The target is a heavy metal transporter from Bacillota, possibly a single domain of the full protein.

Target sequence: MKTYRCKMTGLDCAACASNLEHEIEKLDGVSDVSISFMTEKFAFSCEESQKEEVMKRIRKVVSKNEPDVEIEEV

The site centers on the strand and loop residues from D32 to K41. Around them lie strand residues T3, R5, A43 and S45, loop residues L11 and D12, and E21 in a helix. The binder is an antibody Fv.

Starting design: VH: EVQLVQSGAEVKKPGSSVKVSCKASGGSFSTAFNSWVRQAPGQGLEWMGAILPIFGAINYAQKFQGRVTITADESTSTAYMELSSLRSEDTAVYYCARLERGVTGLQYWGQGTLVTVSS VL: NFMLTQPHSVSESPGKTVTISCTRSSGEIEVYFVQWYQQRPGSAPTTVIYEDNERPSGVPDRFSGSIDSSSNSASLTISGLKTEDEADYYCQSYDLSDDHLIFGGGTKLTVL

The two are predicted to dock like this:
């Protein structure tokens, strides 16, 4: 398990961030999900070997729930 | 350079309210959080809440929910923190501080406003 | 809610190195970012570290921040100590669900 940190921009309310957190937490192989509306930070943990597949699933959840939100890997 | 200038010291009676102002210059007022932190004499720092003016987004610390009101006036680049139902334990220095959106730290601090609550 | 625990005081001689710890009581510290603030007596705080290990412009590179996931703690390290470094130091991090800022209890640094 490794923690990945990203920049997440385009959220306009804290409730939206919380809802998106809950949706991402439902994904298999993802844990320690944190979205900060205030700091525009996004973090999650997954197995290093699954990171690319997990990120694709995360982007799909985000696109469906918050189409104006963008994720930048750092 | 971002500068935050706060209103002057106040002496208040228990049960009253206080409203502290924080005028910003430099940077974009509407796109950063105006945050409020207090410090009782000899004590540590305690976050009270913040406002992001562009969206009108307000976040209050649970301890102060119901007693604190944070507002912003974009036309004057001034934020306000009002604390009601004052008690002696609300005696503290009240700071405003700027949290740049997308950055995790309070980067710029006001000079502080001493509020003394005494009977 | 969580707590950030700091030692009450630390002391060290000029020119030496000191490390101030900040231990998070719940939630993994590496998920959230840690900030450090310096407050000299009678003055407003100033930021010396943000985002775990970043220095604002004007902060000397002898100030550094780090994270230790195994102890769930952050550290502020000050090398080449100067008498002007004598101050209170606060760590700060975030509550997971509410975007709330939580400060540590503070550490008084004495430079002897």
């Amino acid at each position: 398990m490794k923690t990945y940190r990203c920049k997440m921009t385009g959220l306009d309310c804290a409730a939206c961030a919380s809802n998106l957190e809950h949706e991402i937490e439902k994904l298999d192989g993802v844990s320690d999900v944190s979205i900060s509306f205030m700091t525009e930070k996004f973090a999650f943990s997954c197995e290093e070997s699954q990171k690319e597949e997990v990120m694709k699933r995360i982007r799909k959840v985000v696109s469906k729930n918050e189409p104006d939100v963008e994720i930048e890997e750092v | 350079e971002v500068q935050l200038v706060q209103s002057g010291a106040e002496v208040k009676k228990p049960g009253s309210s206080v409203k502290v102002s924080c005028k910003a210059s430099g940077g974009s007022f509407s796109t950063a959080f105006n945050s409020w932190v207090r410090q009782a004499p000899g004590q540590g720092l305690e976050w009270m809440g913040a406002i992001l003016p562009i969206f009108g987004a307000i976040n209050y610390a649970q301890k102060f929910q119901g007693r604190v009101t944070i507002t912003a006036d974009e036309s004057t680049s001034t934020a306000y923190m009002e604390l009601s139902s004052l008690r002696s334990e609300d005696t503290a220095v009240y700071y405003c501080a700027r949290l740049e959106r997308g950055v995790t730290g309070l980067q710029y601090w006001g000079q502080g406003t001493l509020v003394t609550v005494s009977s | 809610n969580f707590m950030l625990t700091q030692p009450h005081s630390v002391s060290e001689s000029p020119g030496k190195t000191v490390t101030i710890s900040c231990t998070r009581s719940s939630g993994e510290i590496e998920v959230y970012f840690v900030q450090w603030y310096q407050q000299r007596p009678g003055s407003a705080p100033t930021t010396v570290i943000y985002e775990d290990n970043e220095r604002p412009s004007g902060v000397p590179d002898r100030f550094s921040g780090s994270i230790d996931s195994s102890s769930n703690s952050a550290s502020l390290t000050i090398s080449g100590l100067k008498t002007e470094d004598e101050a209170d130091y606060y760590c700060q991090s975030y509550d997971l669900s509410d975007d709330h800022l939580i400060f540590g209890g503070g550490t008084k640094l004495t430079v002897l």

Binder residues are marked VH or VL and numbered sequentially along each chain; unmarked residues belong to the target. Every complex here is modeled, and every binding outcome is predicted rather than measured. Each candidate is compared with the parent, the best design so far.

## Candidate 1: VL Y94S

Problem: What happens when VL Y94S trades an aromatic ring in CDR-L3 for a small serine?

Solution: The substitution is predicted to be tolerated, and the parent stays. Tyrosine rests against T39, whereas serine has no lasting contact with the target. That packing appears dispensable in this parent.

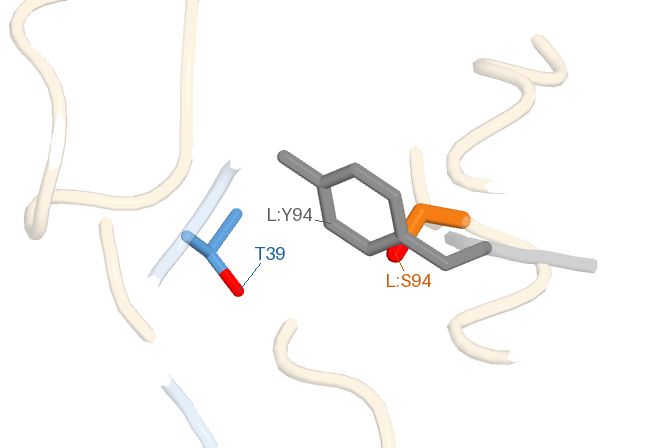
VL Y94S near T39, with the old side chain gray, the new one orange and target residues blue. Throughout, dashed lines are the polar contacts of just the one model drawn; only those that persist from model to model count as bonds in the text.

## Candidate 2: VL E28N

Problem: VL E28N replaces an acid in CDR-L1 with a shorter, neutral amide. How does computed binding respond?

Solution: Computed binding goes up sharply, and this candidate becomes the parent. Glutamate sits close to the similarly charged D32, while asparagine hydrogen-bonds to D32 and T3. Turning repulsion into polar pairing probably outweighs the loss of a backbone hydrogen bond from VH G102 to K41.

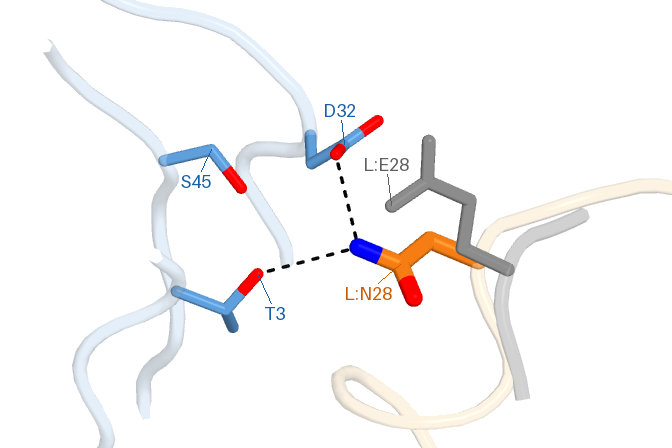
VL E28N with target residues T3, D32 and S45.

## Candidate 3: VH T104D

Problem: How does the design fare when VH T104D puts an acid into CDR-H3?

Solution: It is a much poorer predicted binder and is set aside. Threonine lies against T39 and K41. Aspartate keeps touching T39 and adds a hydrogen bond there, but loses K41 despite their opposite charges. The cost may come from partly burying a carboxylate without a salt bridge.

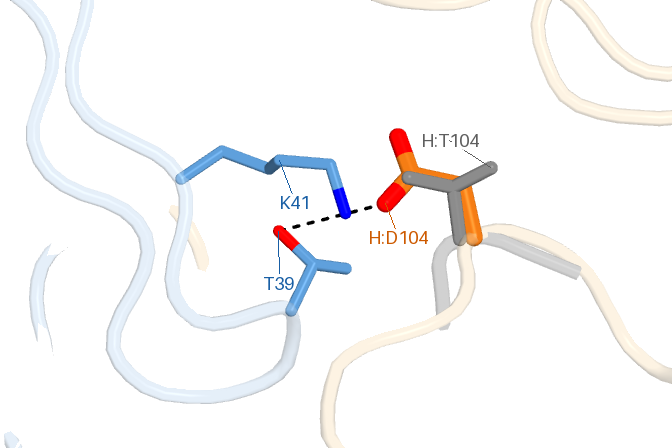
VH T104D with target residues T39 and K41.

## Candidate 4: VH T104N

Problem: What does an uncharged amide, VH T104N, do at the same position?

Solution: This candidate is also predicted to bind far worse, so threonine stays. Asparagine touches T39 and K41 just as threonine does, leaving the drop unexplained by contacts. Both replacements lack threonine's branched shape and methyl group, which may support the loop.

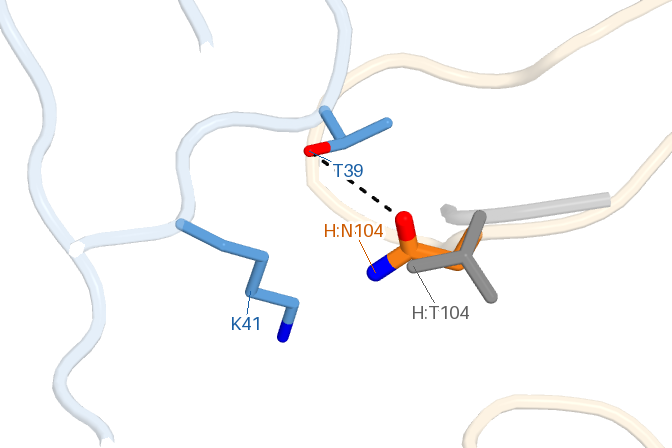
VH T104N beside target residues T39 and K41.

## Candidate 5: VL V31K

Problem: VL V31K swaps a compact hydrophobic residue in CDR-L1 for a long, positive one. What follows?

Solution: Computed binding goes down, and the parent is kept. Valine packs against D32 and A43. Lysine gives up A43, lying along D32 and S34 and hydrogen-bonding to the D32 backbone without forming a salt bridge. Nearby, VL N28 loses its hydrogen bond to D32 and VL E30 loses its hold on T3, suggesting that the long chain unsettles its neighbors.

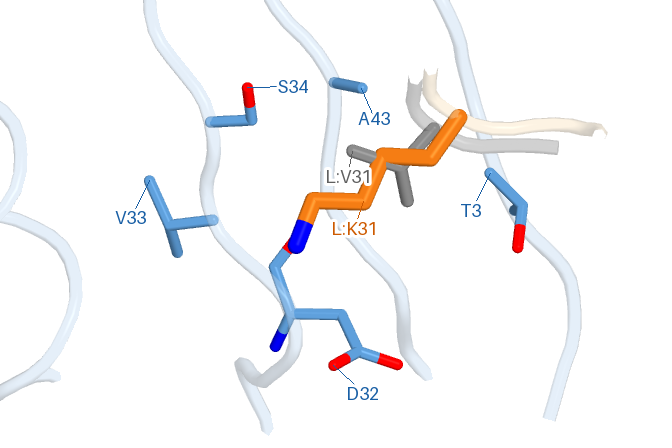
VL V31K with target residues T3, D32, S34 and A43.

## Candidate 6: VL V31R

Problem: How does arginine, in VL V31R, compare with the parent's valine?

Solution: It makes a poorer predicted binder and is not kept. Like lysine, arginine touches D32 and bonds to its backbone but leaves A43. VL N28 again loses its bond to D32, and VL E30 its packing on T3. A small hydrophobic residue seems to fit here better than a long cation.

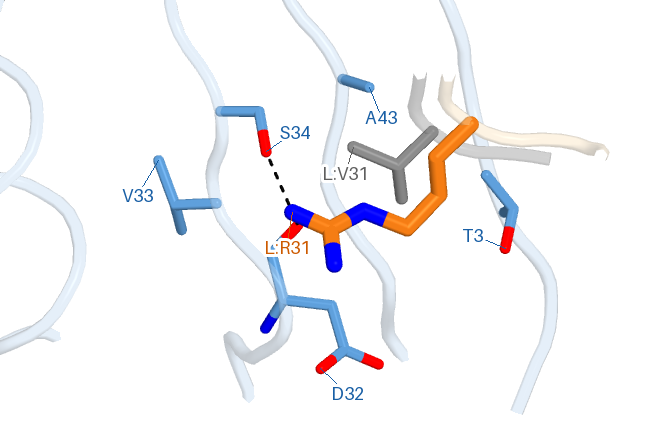
VL V31R among target residues T3, D32, S34 and A43.

## Candidate 7: VL D52W

Problem: What is the effect of VL D52W, which exchanges a small acid in CDR-L2 for a bulky aromatic?

Solution: The substitution is predicted to be severely damaging and is dropped. Aspartate forms a salt bridge with R5, which tryptophan cannot do. The variant's modeled pose is too uncertain to describe, so the missing charge is a likely cause, and bulk may add to it.

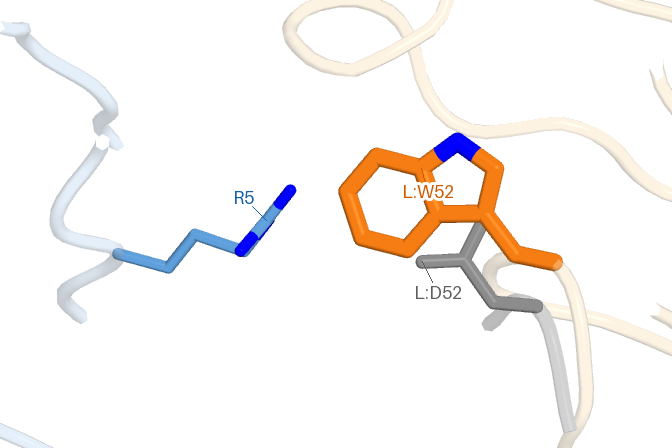
VL D52W with target residue R5.

## Candidate 8: VL D99K

Problem: VL D99K reverses a charge in CDR-L3. How does this candidate compare?

Solution: It is predicted to bind far worse, and aspartate remains. That aspartate nestles against S36 and M38, hydrogen-bonding to S36 and to the backbone of F37 and M38. Lysine cannot be placed reliably in the model. Backbone NH groups pair well with a carboxylate, and a long hydrogen-bond donor presumably cannot fill that role.

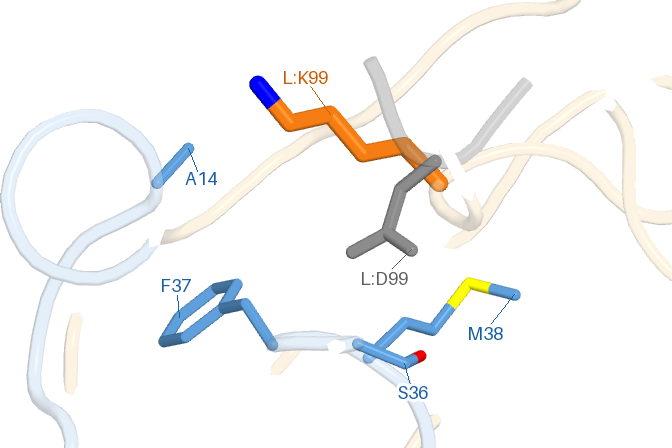
VL D99K with target residues A14, S36, F37 and M38.

## Candidate 9: VL N28L

Problem: What happens when VL N28L puts a nonpolar side chain of similar size in place of the CDR-L1 amide?

Solution: The result is a poorer predicted binder, so asparagine stays. Leucine touches D32 but cannot make asparagine's hydrogen bonds to T3 and D32. VL E30 also loses its bond to T3, and VL V31 its contact with D32. This suggests that polar pairing matters here beyond simply avoiding a negative charge.

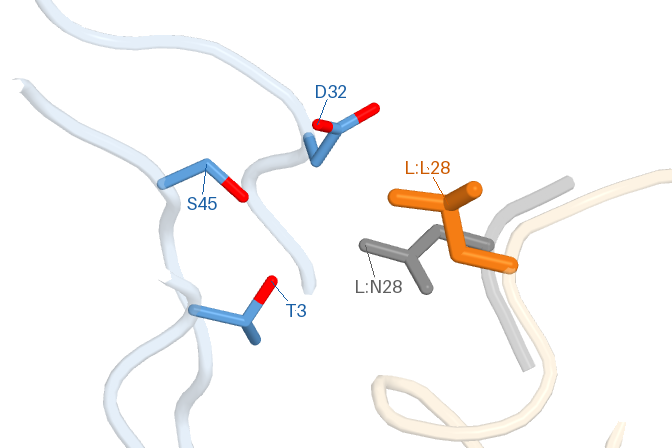
VL N28L beside target residues T3, D32 and S45.

## Candidate 10: VL D52N

Problem: VL D52N keeps the shape of the CDR-L2 aspartate but removes its charge. What is the outcome?

Solution: Computed binding goes down steeply, and the parent stands. The salt bridge to R5 gives way to a glancing contact, while VL E30 and VL V31 lose packing on T3 and D32, respectively. Since both asparagine and tryptophan fare badly, the negative charge is probably what this position needs.

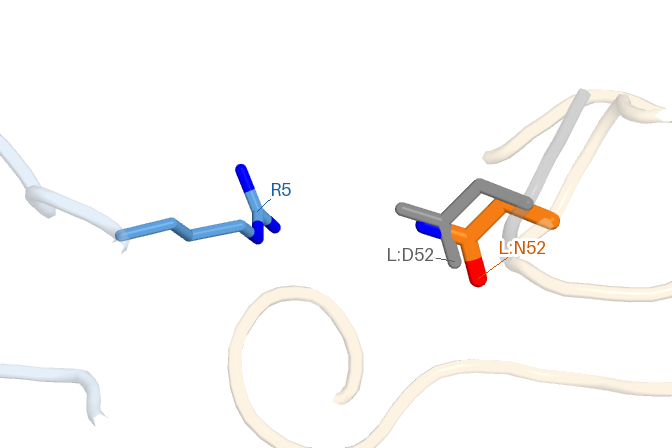
VL D52N near target residue R5.

## Candidate 11: VH V103E

Problem: How does the design respond to VH V103E, which turns a hydrophobic CDR-H3 residue into an acid?

Solution: It is a better predicted binder and becomes the parent, with VL E28N carried along. Valine and glutamate each only graze T39, so direct contacts do not explain the gain. Glutamate might suit a solvent-facing position or feel a longer-range attraction to K41.

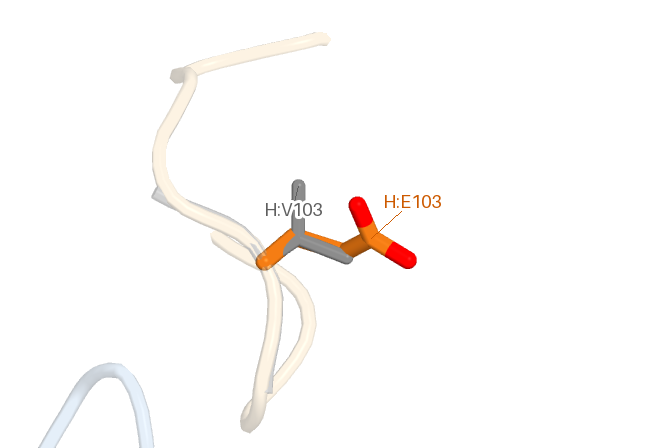
VH V103E, with no target residue close enough to be drawn.

## Candidate 12: VL Y94Q

Problem: What does VL Y94Q, a flexible amide in place of the CDR-L3 tyrosine, do?

Solution: Computed binding is about level, and the parent is retained. Tyrosine's packing against T39 is replaced by faint contact with S36 and T39. As with serine, a polar residue appears able to stand in for the ring.

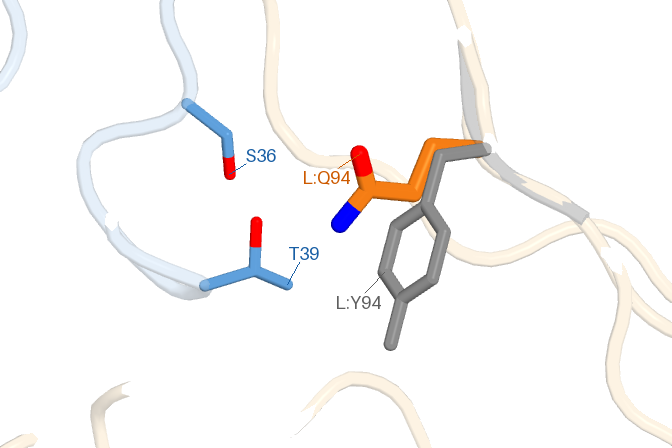
VL Y94Q with target residues S36 and T39.

## Candidate 13: VH R101N

Problem: VH R101N shortens and neutralizes a CDR-H3 side chain. How does the candidate fare?

Solution: The change is predicted to be highly damaging and is not kept. Arginine forms a salt bridge with E40, packs against F37 and E40, and hydrogen-bonds to the backbone of L11 and F37. Asparagine scarcely reaches E40, and a backbone hydrogen bond between VH G102 and M38 also disappears. Both reach and charge seem to matter.

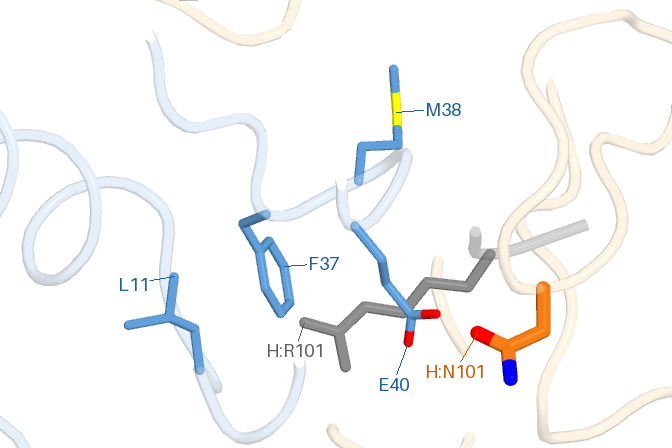
VH R101N with target residues L11, F37, M38 and E40.

## Candidate 14: VH F33I

Problem: What follows when VH F33I replaces a CDR-H1 ring with a smaller, branched hydrophobic side chain?

Solution: The candidate is predicted to bind far better and takes over as parent. Phenylalanine lies against F37 and M38, whereas isoleucine lies against M38 and T39. VH L52 shifts from F37 to M38, and VH L99 loses M38. VH R101 trades its bond to the L11 backbone for one to the M38 backbone, and its own backbone now bonds to K41. The smaller residue may let the target loop settle more snugly against VH.

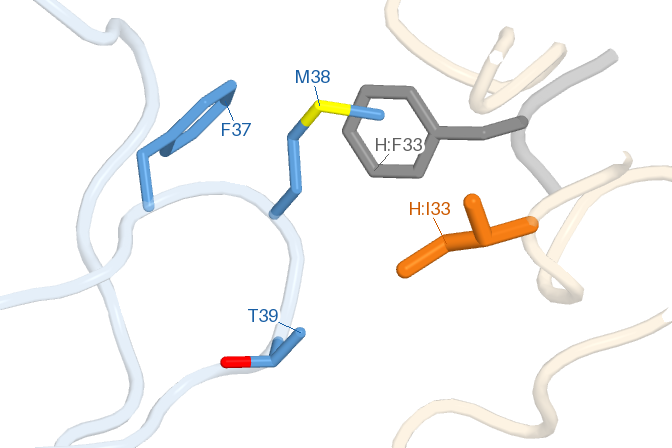
VH F33I with target residues F37, M38 and T39.

## Candidate 15: VH R101Y

Problem: How does a large aromatic in CDR-H3, VH R101Y, compare with arginine?

Solution: It gives a far poorer predicted binder, so arginine stays. Tyrosine packs against M38 and E40 but lacks the E40 salt bridge and the hydrogen bonds to F37, M38 and K41. VH I33 also loses T39. Packing alone apparently cannot replace that polar network.

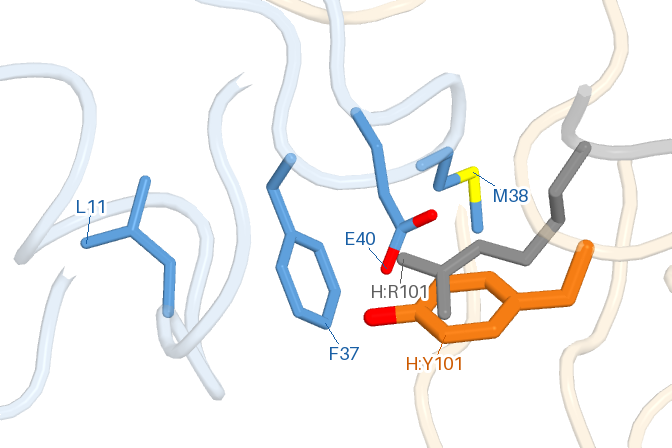
VH R101Y among target residues L11, F37, M38 and E40.

## Candidate 16: VH R101K

Problem: VH R101K exchanges one positive side chain for another. What happens to computed binding?

Solution: It goes down a long way, and the parent is unchanged. Lysine preserves the salt bridge and packing with E40, but the hydrogen bonds to K41 and the F37 and M38 backbone vanish. Taken with asparagine and tyrosine, this suggests a need for arginine's flat guanidinium group, which can pair with an acid and backbone carbonyls at once.

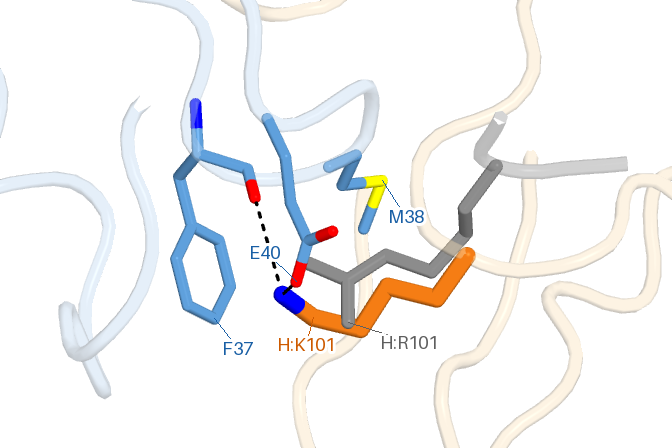
VH R101K with target residues F37, M38 and E40.

## Candidate 17: VL Y32W

Problem: What is the effect of enlarging a CDR-L1 aromatic through VL Y32W?

Solution: The substitution is predicted to be strongly damaging and is left out. Tyrosine rests on K41, while tryptophan also spreads onto R5 and A43. Meanwhile VL V31 loses A43, and VL N28 loses its hydrogen bond and packing with D32. The larger ring seems to gain its contacts by displacing more useful ones.

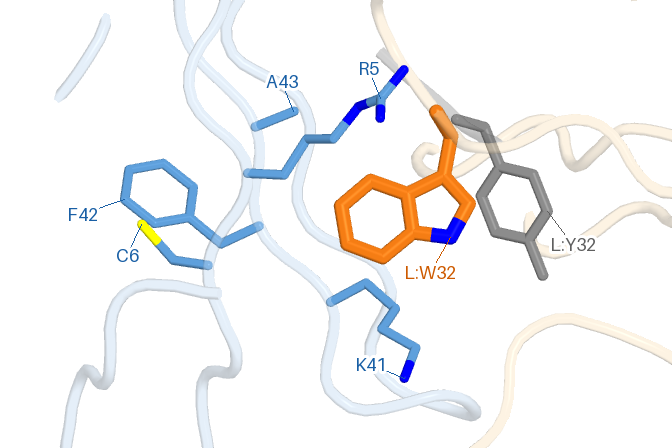
VL Y32W with target residues R5, K41 and A43.

## Candidate 18: VL Y94M

Problem: VL Y94M places a flexible, nonpolar side chain in CDR-L3. How does it compare with tyrosine?

Solution: This candidate is predicted to bind much worse, and tyrosine stays. Both residues pack against T39, so the local contact offers no explanation. Elsewhere, backbone bonding to K41 moves from VH R101 and VH E103 to VH G102, and VL N28 loses packing on D32. A shift in CDR-H3 may be responsible. Serine and glutamine are tolerated in earlier parents, so the difference could reflect either methionine itself or the changed surroundings.

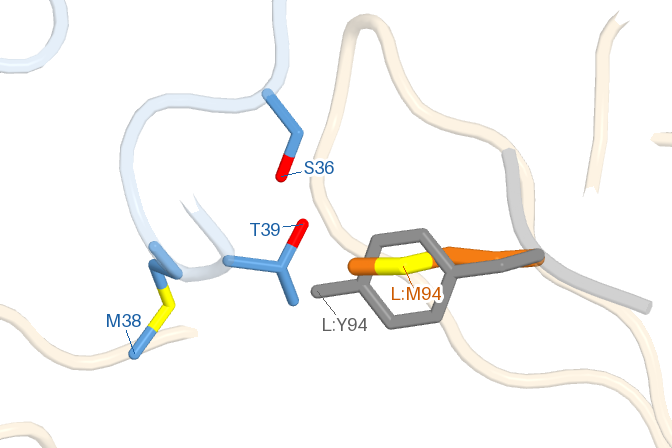
VL Y94M with target residues S36, M38 and T39.

## The resulting design

The best design overall is candidate 14, which combines VH F33I/V103E with VL E28N. It is a far better predicted binder than the start, and its interface is modeled with confidence.

Final design: VH: EVQLVQSGAEVKKPGSSVKVSCKASGGSFSTAINSWVRQAPGQGLEWMGAILPIFGAINYAQKFQGRVTITADESTSTAYMELSSLRSEDTAVYYCARLERGETGLQYWGQGTLVTVSS VL: NFMLTQPHSVSESPGKTVTISCTRSSGNIEVYFVQWYQQRPGSAPTTVIYEDNERPSGVPDRFSGSIDSSSNSASLTISGLKTEDEADYYCQSYDLSDDHLIFGGGTKLTVL

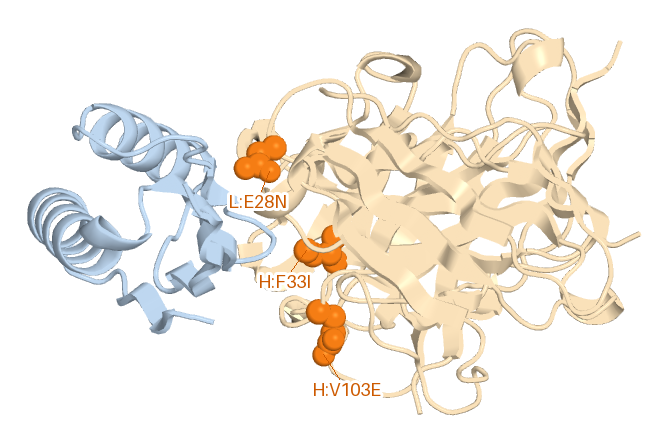
The whole final complex, with the target pale blue, the binder pale orange and side chains that differ from the start as orange spheres.

## What the target wants

The predictions favor a binder that grips the backbone around F37 and M38 with arginine at VH 101, which also pairs with E40, and aspartate at VL 99, which also bonds to S36. They favor another aspartate at VL 52, opposite R5.

Around these anchors, they prefer isoleucine over phenylalanine at VH 33, against M38 and T39, and a neutral hydrogen-bonding amide at VL 28, beside T3 and D32. Compact valine suits VL 31 next to A43, and tyrosine suits VL 32 next to K41. Glutamate at VH 103 and threonine at VH 104 are also preferred, for less clear reasons. VL 94 accepts serine or glutamine in the parents tested, but methionine is disfavored in the final one.

The predictions argue against an acid or leucine at VL 28, long cations at VL 31 and a larger ring at VL 32. They also disfavor every tested replacement of the charged anchors, even swaps as conservative as lysine for arginine or asparagine for aspartate.